Antibody substitutions against a HEPN domain-containing protein

The target, a HEPN domain-containing protein from Bacteroidales: MTDEERRALVSLRLQNAKDTLIELPVLIEHGFWNTTVSRMYYACYYAVAALLLKHGICVKTHSGIRQAFSKEFVLTGQIDKEQSKFYSNLYANRQSGDYDDFIMMNEDKVRELYPKAVVFIDIIERLINEDL

The starting antibody Fv: VH: QVQLVQSGAEVKKPGASVKVSCKASGYTFTDDDINWMRQAPGQGLEWMGWIDPEKGEPTYADKFQGRVTFTLDTSISTAYMELSRLRSDDTAVYYCARYGYLTLGFDYWGQGTLVTVSS VL: DVVMTQSPLSLPVTLGQPASISCRSSQSRGGSSSLNFLHWYLQKPGQSPQLLIYLVPIRLSGVPDRFSGSGSGTDFTLKISRVEAEDVGVYYCMQTSEDSITFGQGTKLEIK

Folding the sequences together gives this model.
Amino acid sequence: MTDEERRALVSLRLQNAKDTLIELPVLIEHGFWNTTVSRMYYACYYAVAALLLKHGICVKTHSGIRQAFSKEFVLTGQIDKEQSKFYSNLYANRQSGDYDDFIMMNEDKVRELYPKAVVFIDIIERLINEDL
Amino acid sequence: QVQLVQSGAEVKKPGASVKVSCKASGYTFTDDDINWMRQAPGQGLEWMGWIDPEKGEPTYADKFQGRVTFTLDTSISTAYMELSRLRSDDTAVYYCARYGYLTLGFDYWGQGTLVTVSS
Amino acid sequence: DVVMTQSPLSLPVTLGQPASISCRSSQSRGGSSSLNFLHWYLQKPGQSPQLLIYLVPIRLSGVPDRFSGSGSGTDFTLKISRVEAEDVGVYYCMQTSEDSITFGQGTKLEIK
Repeated sequence: MTDEERRALVSLRLQNAKDTLIELPVLIEHGFWNTTVSRMYYACYYAVAALLLKHGICVKTHSGIRQAFSKEFVLTGQIDKEQSKFYSNLYANRQSGDYDDFIMMNEDKVRELYPKAVVFIDIIERLINEDL
Repeated sequence: QVQLVQSGAEVKKPGASVKVSCKASGYTFTDDDINWMRQAPGQGLEWMGWIDPEKGEPTYADKFQGRVTFTLDTSISTAYMELSRLRSDDTAVYYCARYGYLTLGFDYWGQGTLVTVSS
Repeated sequence: DVVMTQSPLSLPVTLGQPASISCRSSQSRGGSSSLNFLHWYLQKPGQSPQLLIYLVPIRLSGVPDRFSGSGSGTDFTLKISRVEAEDVGVYYCMQTSEDSITFGQGTKLEIK
């Protein structure tokens, strides 16, 4: 992959993250709590995937992306541990909501997670743009 | 349905204090921070700080540190802003506003309270 | 320290014509900046400010679709596709950072 092709794919993944993020207010207004948390996770996932790709790290699994993110950005101090805890929590909540009919998201959980997701994606975007 | 209702206009002398109330209704008061702004006649908006209604913890803008106090009474869903050692340049309309979690901005504002400081 | 600069500060416009207001944020080197946390408010004469656009470009429910926000980084724009008499007032941009909230100076929109 050329540097030009990498920059284009990074930009596309970041745009997917931002497009997914702006869906959330509509879902929240209609009370689609499980869907909101699922889409919130994917917004954050697309952003982390873009960041890793910018740094030449191409990982295809959700668990692999989470591990690479921790190793390359959290343990190095580039990203606060609180952001890592948030992403891991969101990953776990998505897993439960997608495959366990007895675990339901509610407004209180979305109220906790949504502002953190907005901040998380902003932090990732700033890191992607730091070496313009 | 969300509504913030502020106390009435006040006239104060320099050196006095003023306490403005902001009563919230239509939502769970402890869910969203209350922010305070002011607007001098013919001027723009100025942020004064906020209070976390669940923890009762205020944050003050540097300009107002030491002169302003935010308090609340959760039993009546009311926030208070007290400004001490008033000067003539404290004449302004004072606003409370809710910091909404969805918008991450001020989605509902009080009607404003005119405080006039004159000798 | 983040400074929000609006342009123009006075905007006379003919009814039915478009209007555009620009907002630029400063960025402190190493300081916090919420360039994606930009909001637009309208303060009509004698009224409290009202939220129009939050987290640019999201329009608040109930705000007419002639209002749109755009921009990224440090440069943001509020557009009104066709100005109506009820749009008269002062428009403020606002940005949030971790520890503070900053308003622009305001843009007074008037019908000429």

The site is mostly helical, with an apolar surface (target I22, P25, I28, Y114, P115, V118, V119) flanked by charged target R111 and D122. Initially, heavy-chain D31 and D32 form salt bridges with R111, CDR-H3 and CDR-L2 cover apolar residues, and CDR-L1 lies against D122. Numbering is sequential along each chain and follows no antibody scheme.

All structures and effects on binding are computed, not measured, and reflect how a structure prediction model rates the interface.

1. Problem. What follows from Y to F at heavy-chain position 101, in CDR-H3? Solution. The variant is far inferior by the score and is dropped. Tyrosine rests against target R111 and P115, whereas with phenylalanine the antibody cannot be placed reliably. The missing hydroxyl may matter, but no hydrogen bond is seen that would explain why.

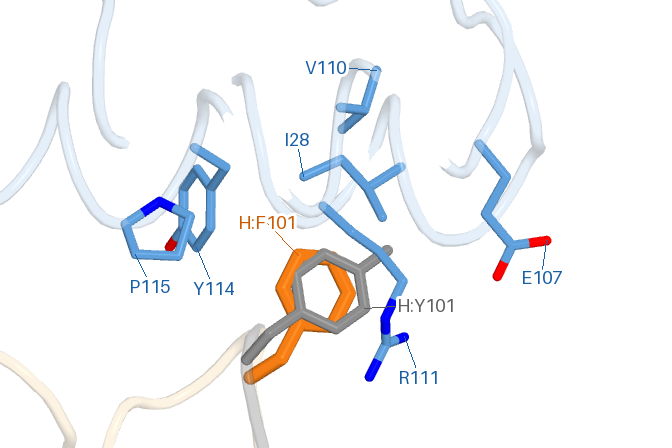
Y to F at heavy-chain position 101, with the old side chain gray, the new one orange and target residues, including R111 and P115, blue. Here and below, any dashes link polar atoms that lie close in one sampled model; the discussion ignores those that don't recur across predictions.

2. Problem. How does Y to W at heavy-chain position 101 fare? Solution. It is predicted to stabilize the complex and becomes the running best. Tryptophan keeps target R111, gives up P115 and reaches I28, V110 and Y114, suggesting that its larger ring fills this largely apolar patch better. Light-chain P57 also gains contact with target I22.

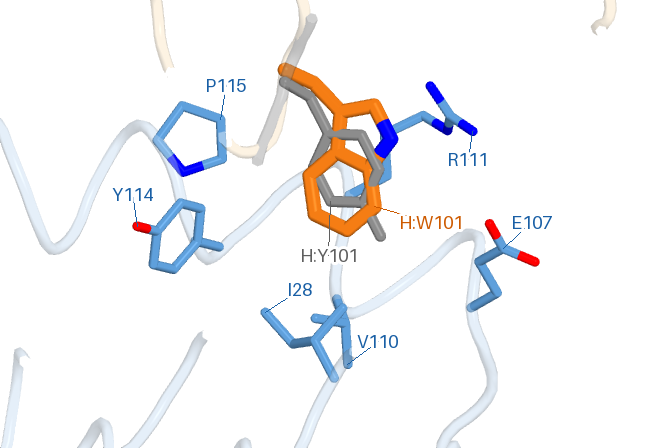
Y to W at heavy-chain position 101, with target I28, V110, R111 and Y114.

3. Problem. What is the effect of N to L at light-chain position 36, in CDR-L1? Solution. The result is inferior by the score, so asparagine stays. Asparagine only grazes target D122, and leucine only grazes D122 and R126, while light-chain P57 loses target I22. An apolar side chain probably gains little beside these charges.

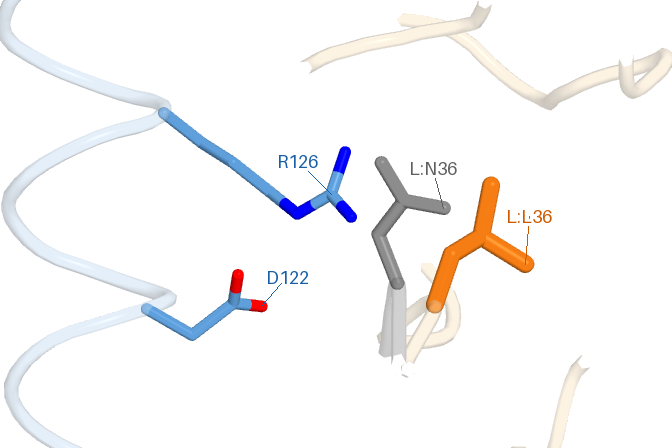
N to L at light-chain position 36, with target D122 and R126.

4. Problem. What happens when the heavy chain takes D to Y at position 31 and L to V at position 102? Solution. The pair is superior by the score and is carried forward. In CDR-H1, tyrosine trades the salt bridge with target R111 for packing against E107 and R111, a hydrogen bond to D108 and a backbone hydrogen bond to R111. Valine preserves leucine's contacts with target P25, I28 and Y114, including the backbone hydrogen bond to Y114. Neither substitution is tested alone, so neither can claim the gain.

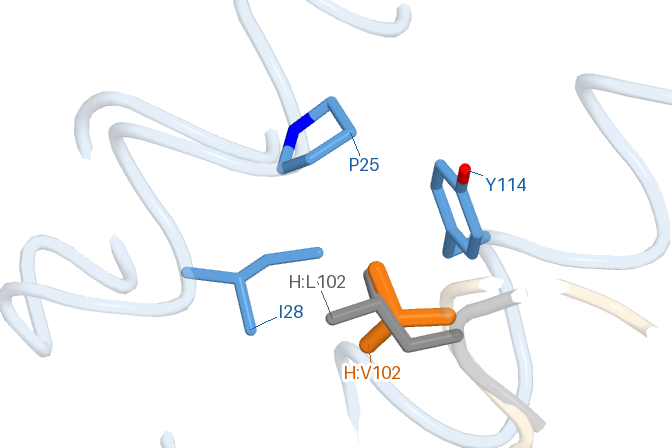
L to V at heavy-chain position 102, with target P25, I28 and Y114.

5. Problem. How does L to S at light-chain position 35 compare with the running best? Solution. Predicted to stabilize the complex, it is kept. Leucine merely brushes target V119 and D122, but serine sits against D122 and hydrogen bonds to it. A small hydroxyl side chain plausibly suits this carboxylate better. Light-chain S34 also gains a backbone hydrogen bond to target R126.

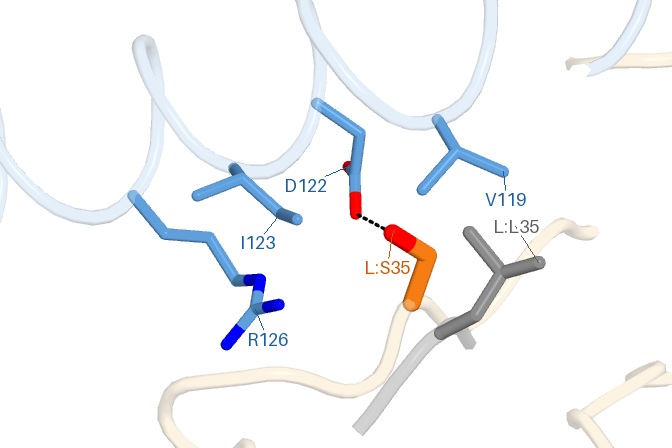
L to S at light-chain position 35, with target V119, D122 and R126.

6. Problem. What comes of combining light-chain R to K at position 29, N to L at position 36 and F to L at position 37? Solution. The combination is superior by the score and becomes the running best. Position 29 has no lasting target contact either way. Position 36 goes from grazing target D122 to backbone hydrogen bonds with D122 and R126, while position 37 keeps target V118 and D122 but releases V119. A backbone hydrogen bond to target R126 passes from light-chain S34 to light-chain G73, and light-chain S35 loses its packing against target D122. Since leucine at position 36 is unfavorable in round 3, its effect may depend on its neighbors.

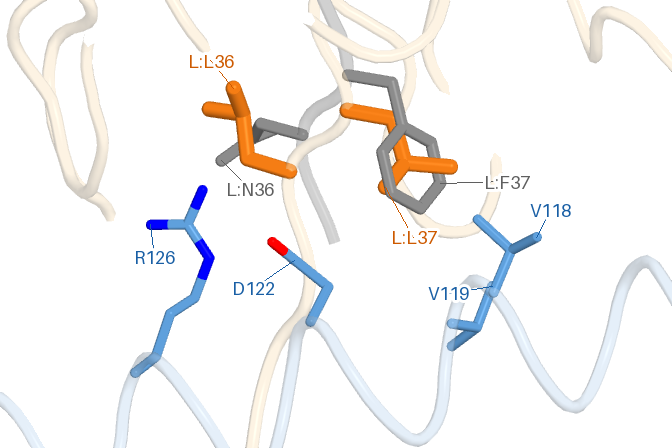
Light-chain N to L at position 36 and F to L at position 37, with target V118, V119, D122 and R126.

7. Problem. What does the reversal, W to Y at heavy-chain position 101, do now? Solution. It is predicted to destabilize the complex greatly, and tryptophan stays. Tyrosine holds target R111 but loses I28, V110 and Y114, and the antibody shifts position. The larger ring appears to anchor the loop.

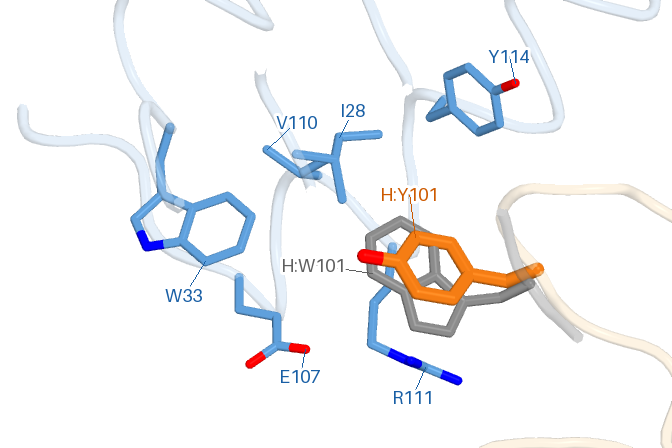
W to Y at heavy-chain position 101, with target I28, V110, R111 and Y114.

8. Problem. How do heavy-chain W to F at position 101 and V to I at position 102 fare with light-chain L to Y at position 55? Solution. Far inferior by the score, the set is discarded. Phenylalanine keeps tryptophan's partners and adds target P115. Isoleucine retains target P25 and the backbone hydrogen bond to Y114 but stops packing against I28 and Y114. Tyrosine keeps target V118 and adds a hydrogen bond to Y114. Heavy-chain D32 also gains a salt bridge with target R111, and light-chain S35 meets target V119. The added contacts apparently fail to compensate, though no single substitution can be blamed.

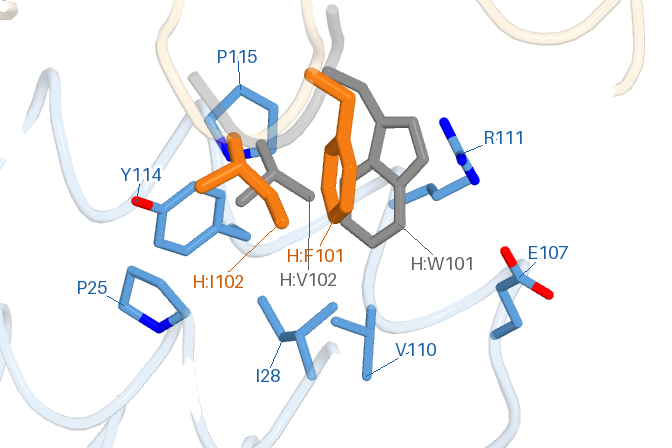
Heavy-chain W to F at position 101 and V to I at position 102, with target P25, I28, R111 and Y114.

9. Problem. What about L to I at light-chain position 55, in CDR-L2? Solution. The two are about level by the score, and leucine remains. Both isomers lie against target V118, which seems indifferent to where the side chain branches.

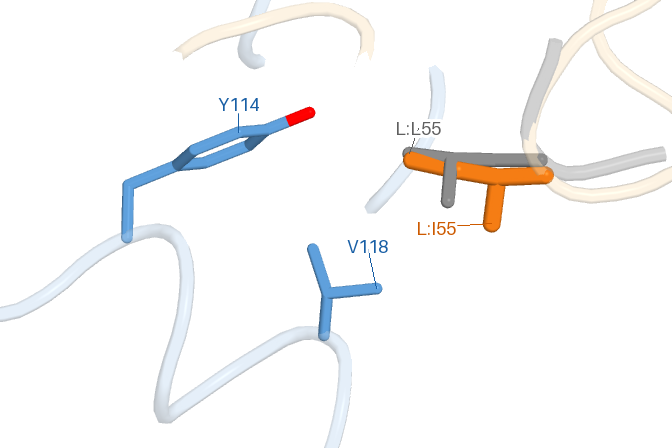
L to I at light-chain position 55, with target Y114 and V118.

10. Problem. What follows from V to P at heavy-chain position 102? Solution. A large destabilization is predicted, so valine stays. Proline keeps target P25, I28 and Y114 and the backbone hydrogen bond. Heavy-chain D32 gains a salt bridge with target R111, heavy-chain L104 reaches target Y114, and light-chain S35 trades its hydrogen bond to target D122 for packing. These changes hardly explain so large a drop. Proline's rigid ring may strain the loop.

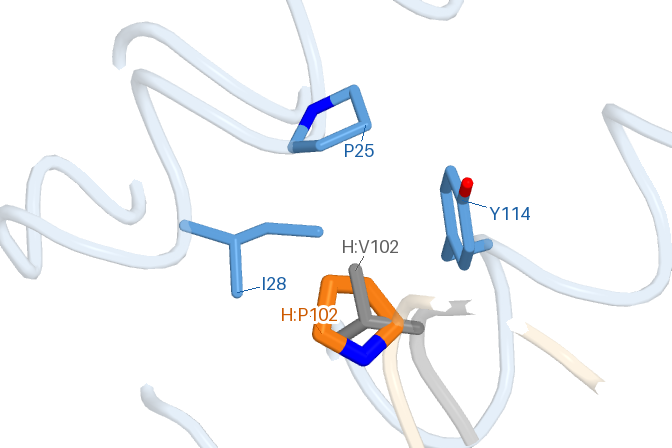
V to P at heavy-chain position 102, with target P25, I28 and Y114.

11. Problem. What does E to K at heavy-chain position 54, in CDR-H2, do? Solution. Predicted stability is essentially unchanged, and the running best stands. Neither residue touches the target consistently, which probably explains why reversing the charge matters so little.

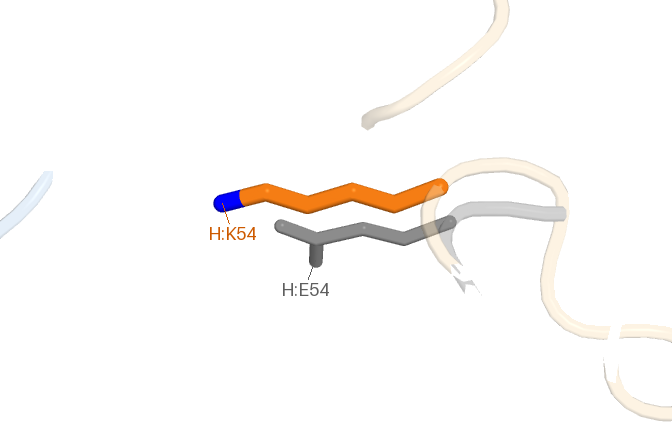
E to K at heavy-chain position 54, with no target residue near enough to draw.

12. Problem. How does the heavy chain respond to W to Y at position 101, V to L at position 102 and F to L at position 106? Solution. This variant is far inferior by the score and is set aside. Tyrosine keeps target R111 and Y114 but exchanges I28 and V110 for P115. Leucine at position 102 loses target P25 and the backbone hydrogen bond to Y114, and position 106 has no stable contact either way. Heavy-chain D32 gains a salt bridge with target R111, and light-chain K29 meets target E130. However, light-chain S35 and L36 lose hydrogen bonds to target D122 and R126 respectively, and light-chain L37 leaves target V118. The drop agrees with round 7, without isolating a cause.

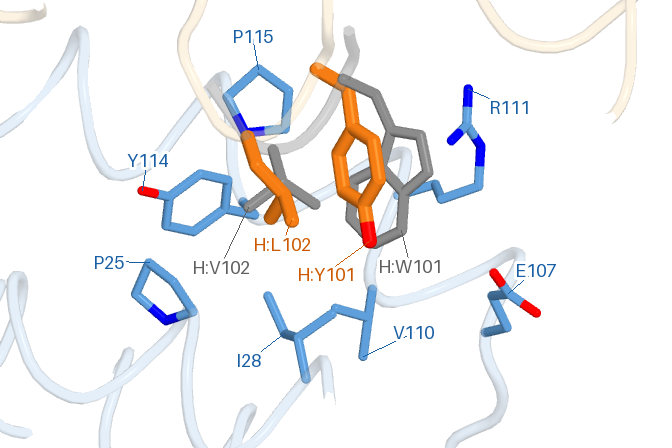
Heavy-chain W to Y at position 101 and V to L at position 102, with target P25, I28, R111 and Y114.

13. Problem. What results from light-chain G to L at position 31 and P to Q at position 57? Solution. The pair roughly ties the running best by the score and is not adopted. Position 31 still lacks a steady partner, and glutamine touches target I22 as proline does. The antibody shifts, and gains, including hydrogen bonds from light-chain S34 and S35 to target D122, may offset losses, including those of light-chain L36 with target R126 and light-chain L37 with target V118.

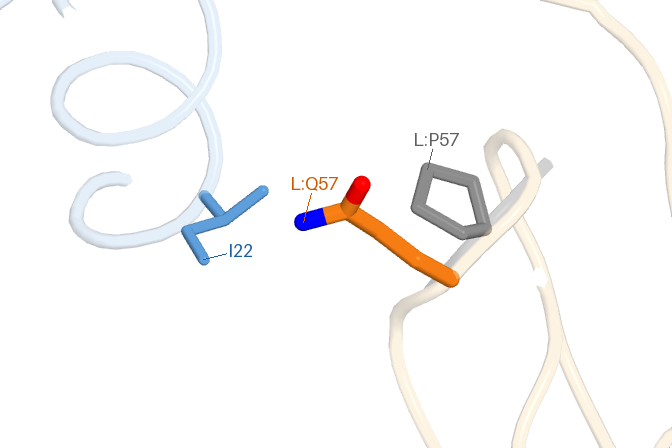
P to Q at light-chain position 57, with target I22.

14. Problem. What is the effect of heavy-chain Y to F at position 31 and V to I at position 102, plus light-chain L to V at position 36? Solution. Together they are predicted to destabilize the complex and are not kept. Lacking a hydroxyl, phenylalanine loses the hydrogen bond to target D108, though it contacts E107 and R111. Isoleucine stops packing against target Y114, while valine keeps the backbone hydrogen bonds to target D122 and R126 and adds packing against R126. Either loss could contribute.

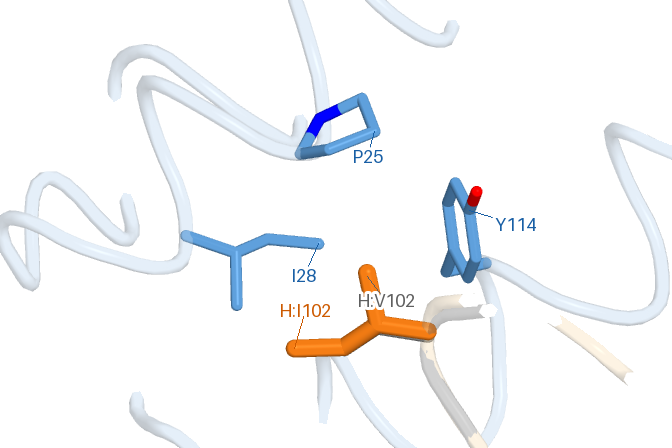
V to I at heavy-chain position 102, with target P25, I28 and Y114.

The overall best is the round 6 design, far superior to the start by the score and with a confidently predicted interface. It carries heavy-chain Y31, W101 and V102 and light-chain K29, S35, L36 and L37: VH: QVQLVQSGAEVKKPGASVKVSCKASGYTFTYDDINWMRQAPGQGLEWMGWIDPEKGEPTYADKFQGRVTFTLDTSISTAYMELSRLRSDDTAVYYCARYGWVTLGFDYWGQGTLVTVSS VL: DVVMTQSPLSLPVTLGQPASISCRSSQSKGGSSSSLLLHWYLQKPGQSPQLLIYLVPIRLSGVPDRFSGSGSGTDFTLKISRVEAEDVGVYYCMQTSEDSITFGQGTKLEIK

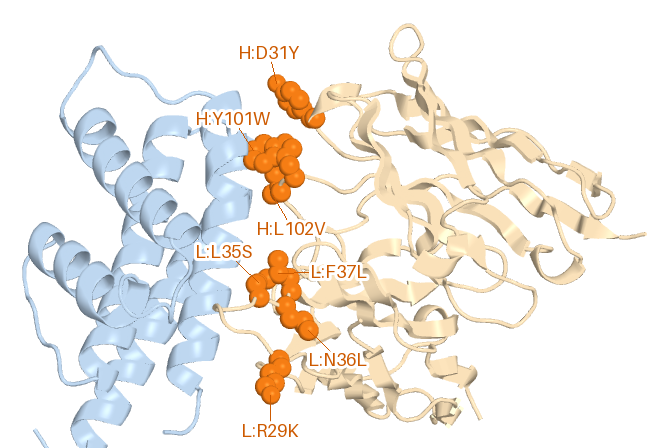
The final complex, with the target pale blue, the binder pale orange and the substituted side chains as orange spheres.

Against this target, the predictions favor tryptophan at heavy-chain position 101, spanning target I28, V110, R111 and Y114. Beside it, they support compact, apolar heavy-chain V102 against target P25, I28 and Y114, and heavy-chain Y31 hydrogen bonding to target D108, although these two arrive together. Aliphatic heavy-chain L104 and light-chain L37 and L55 cover target V118, while light-chain P57 and I58 cover target I22. At target D122 and R126, the predictions favor hydrogen bonds, from a small polar side chain at light-chain position 35 and through the backbone at position 36. They disfavor smaller aromatic rings at heavy-chain position 101 and proline at heavy-chain position 102, even when new contacts appear elsewhere.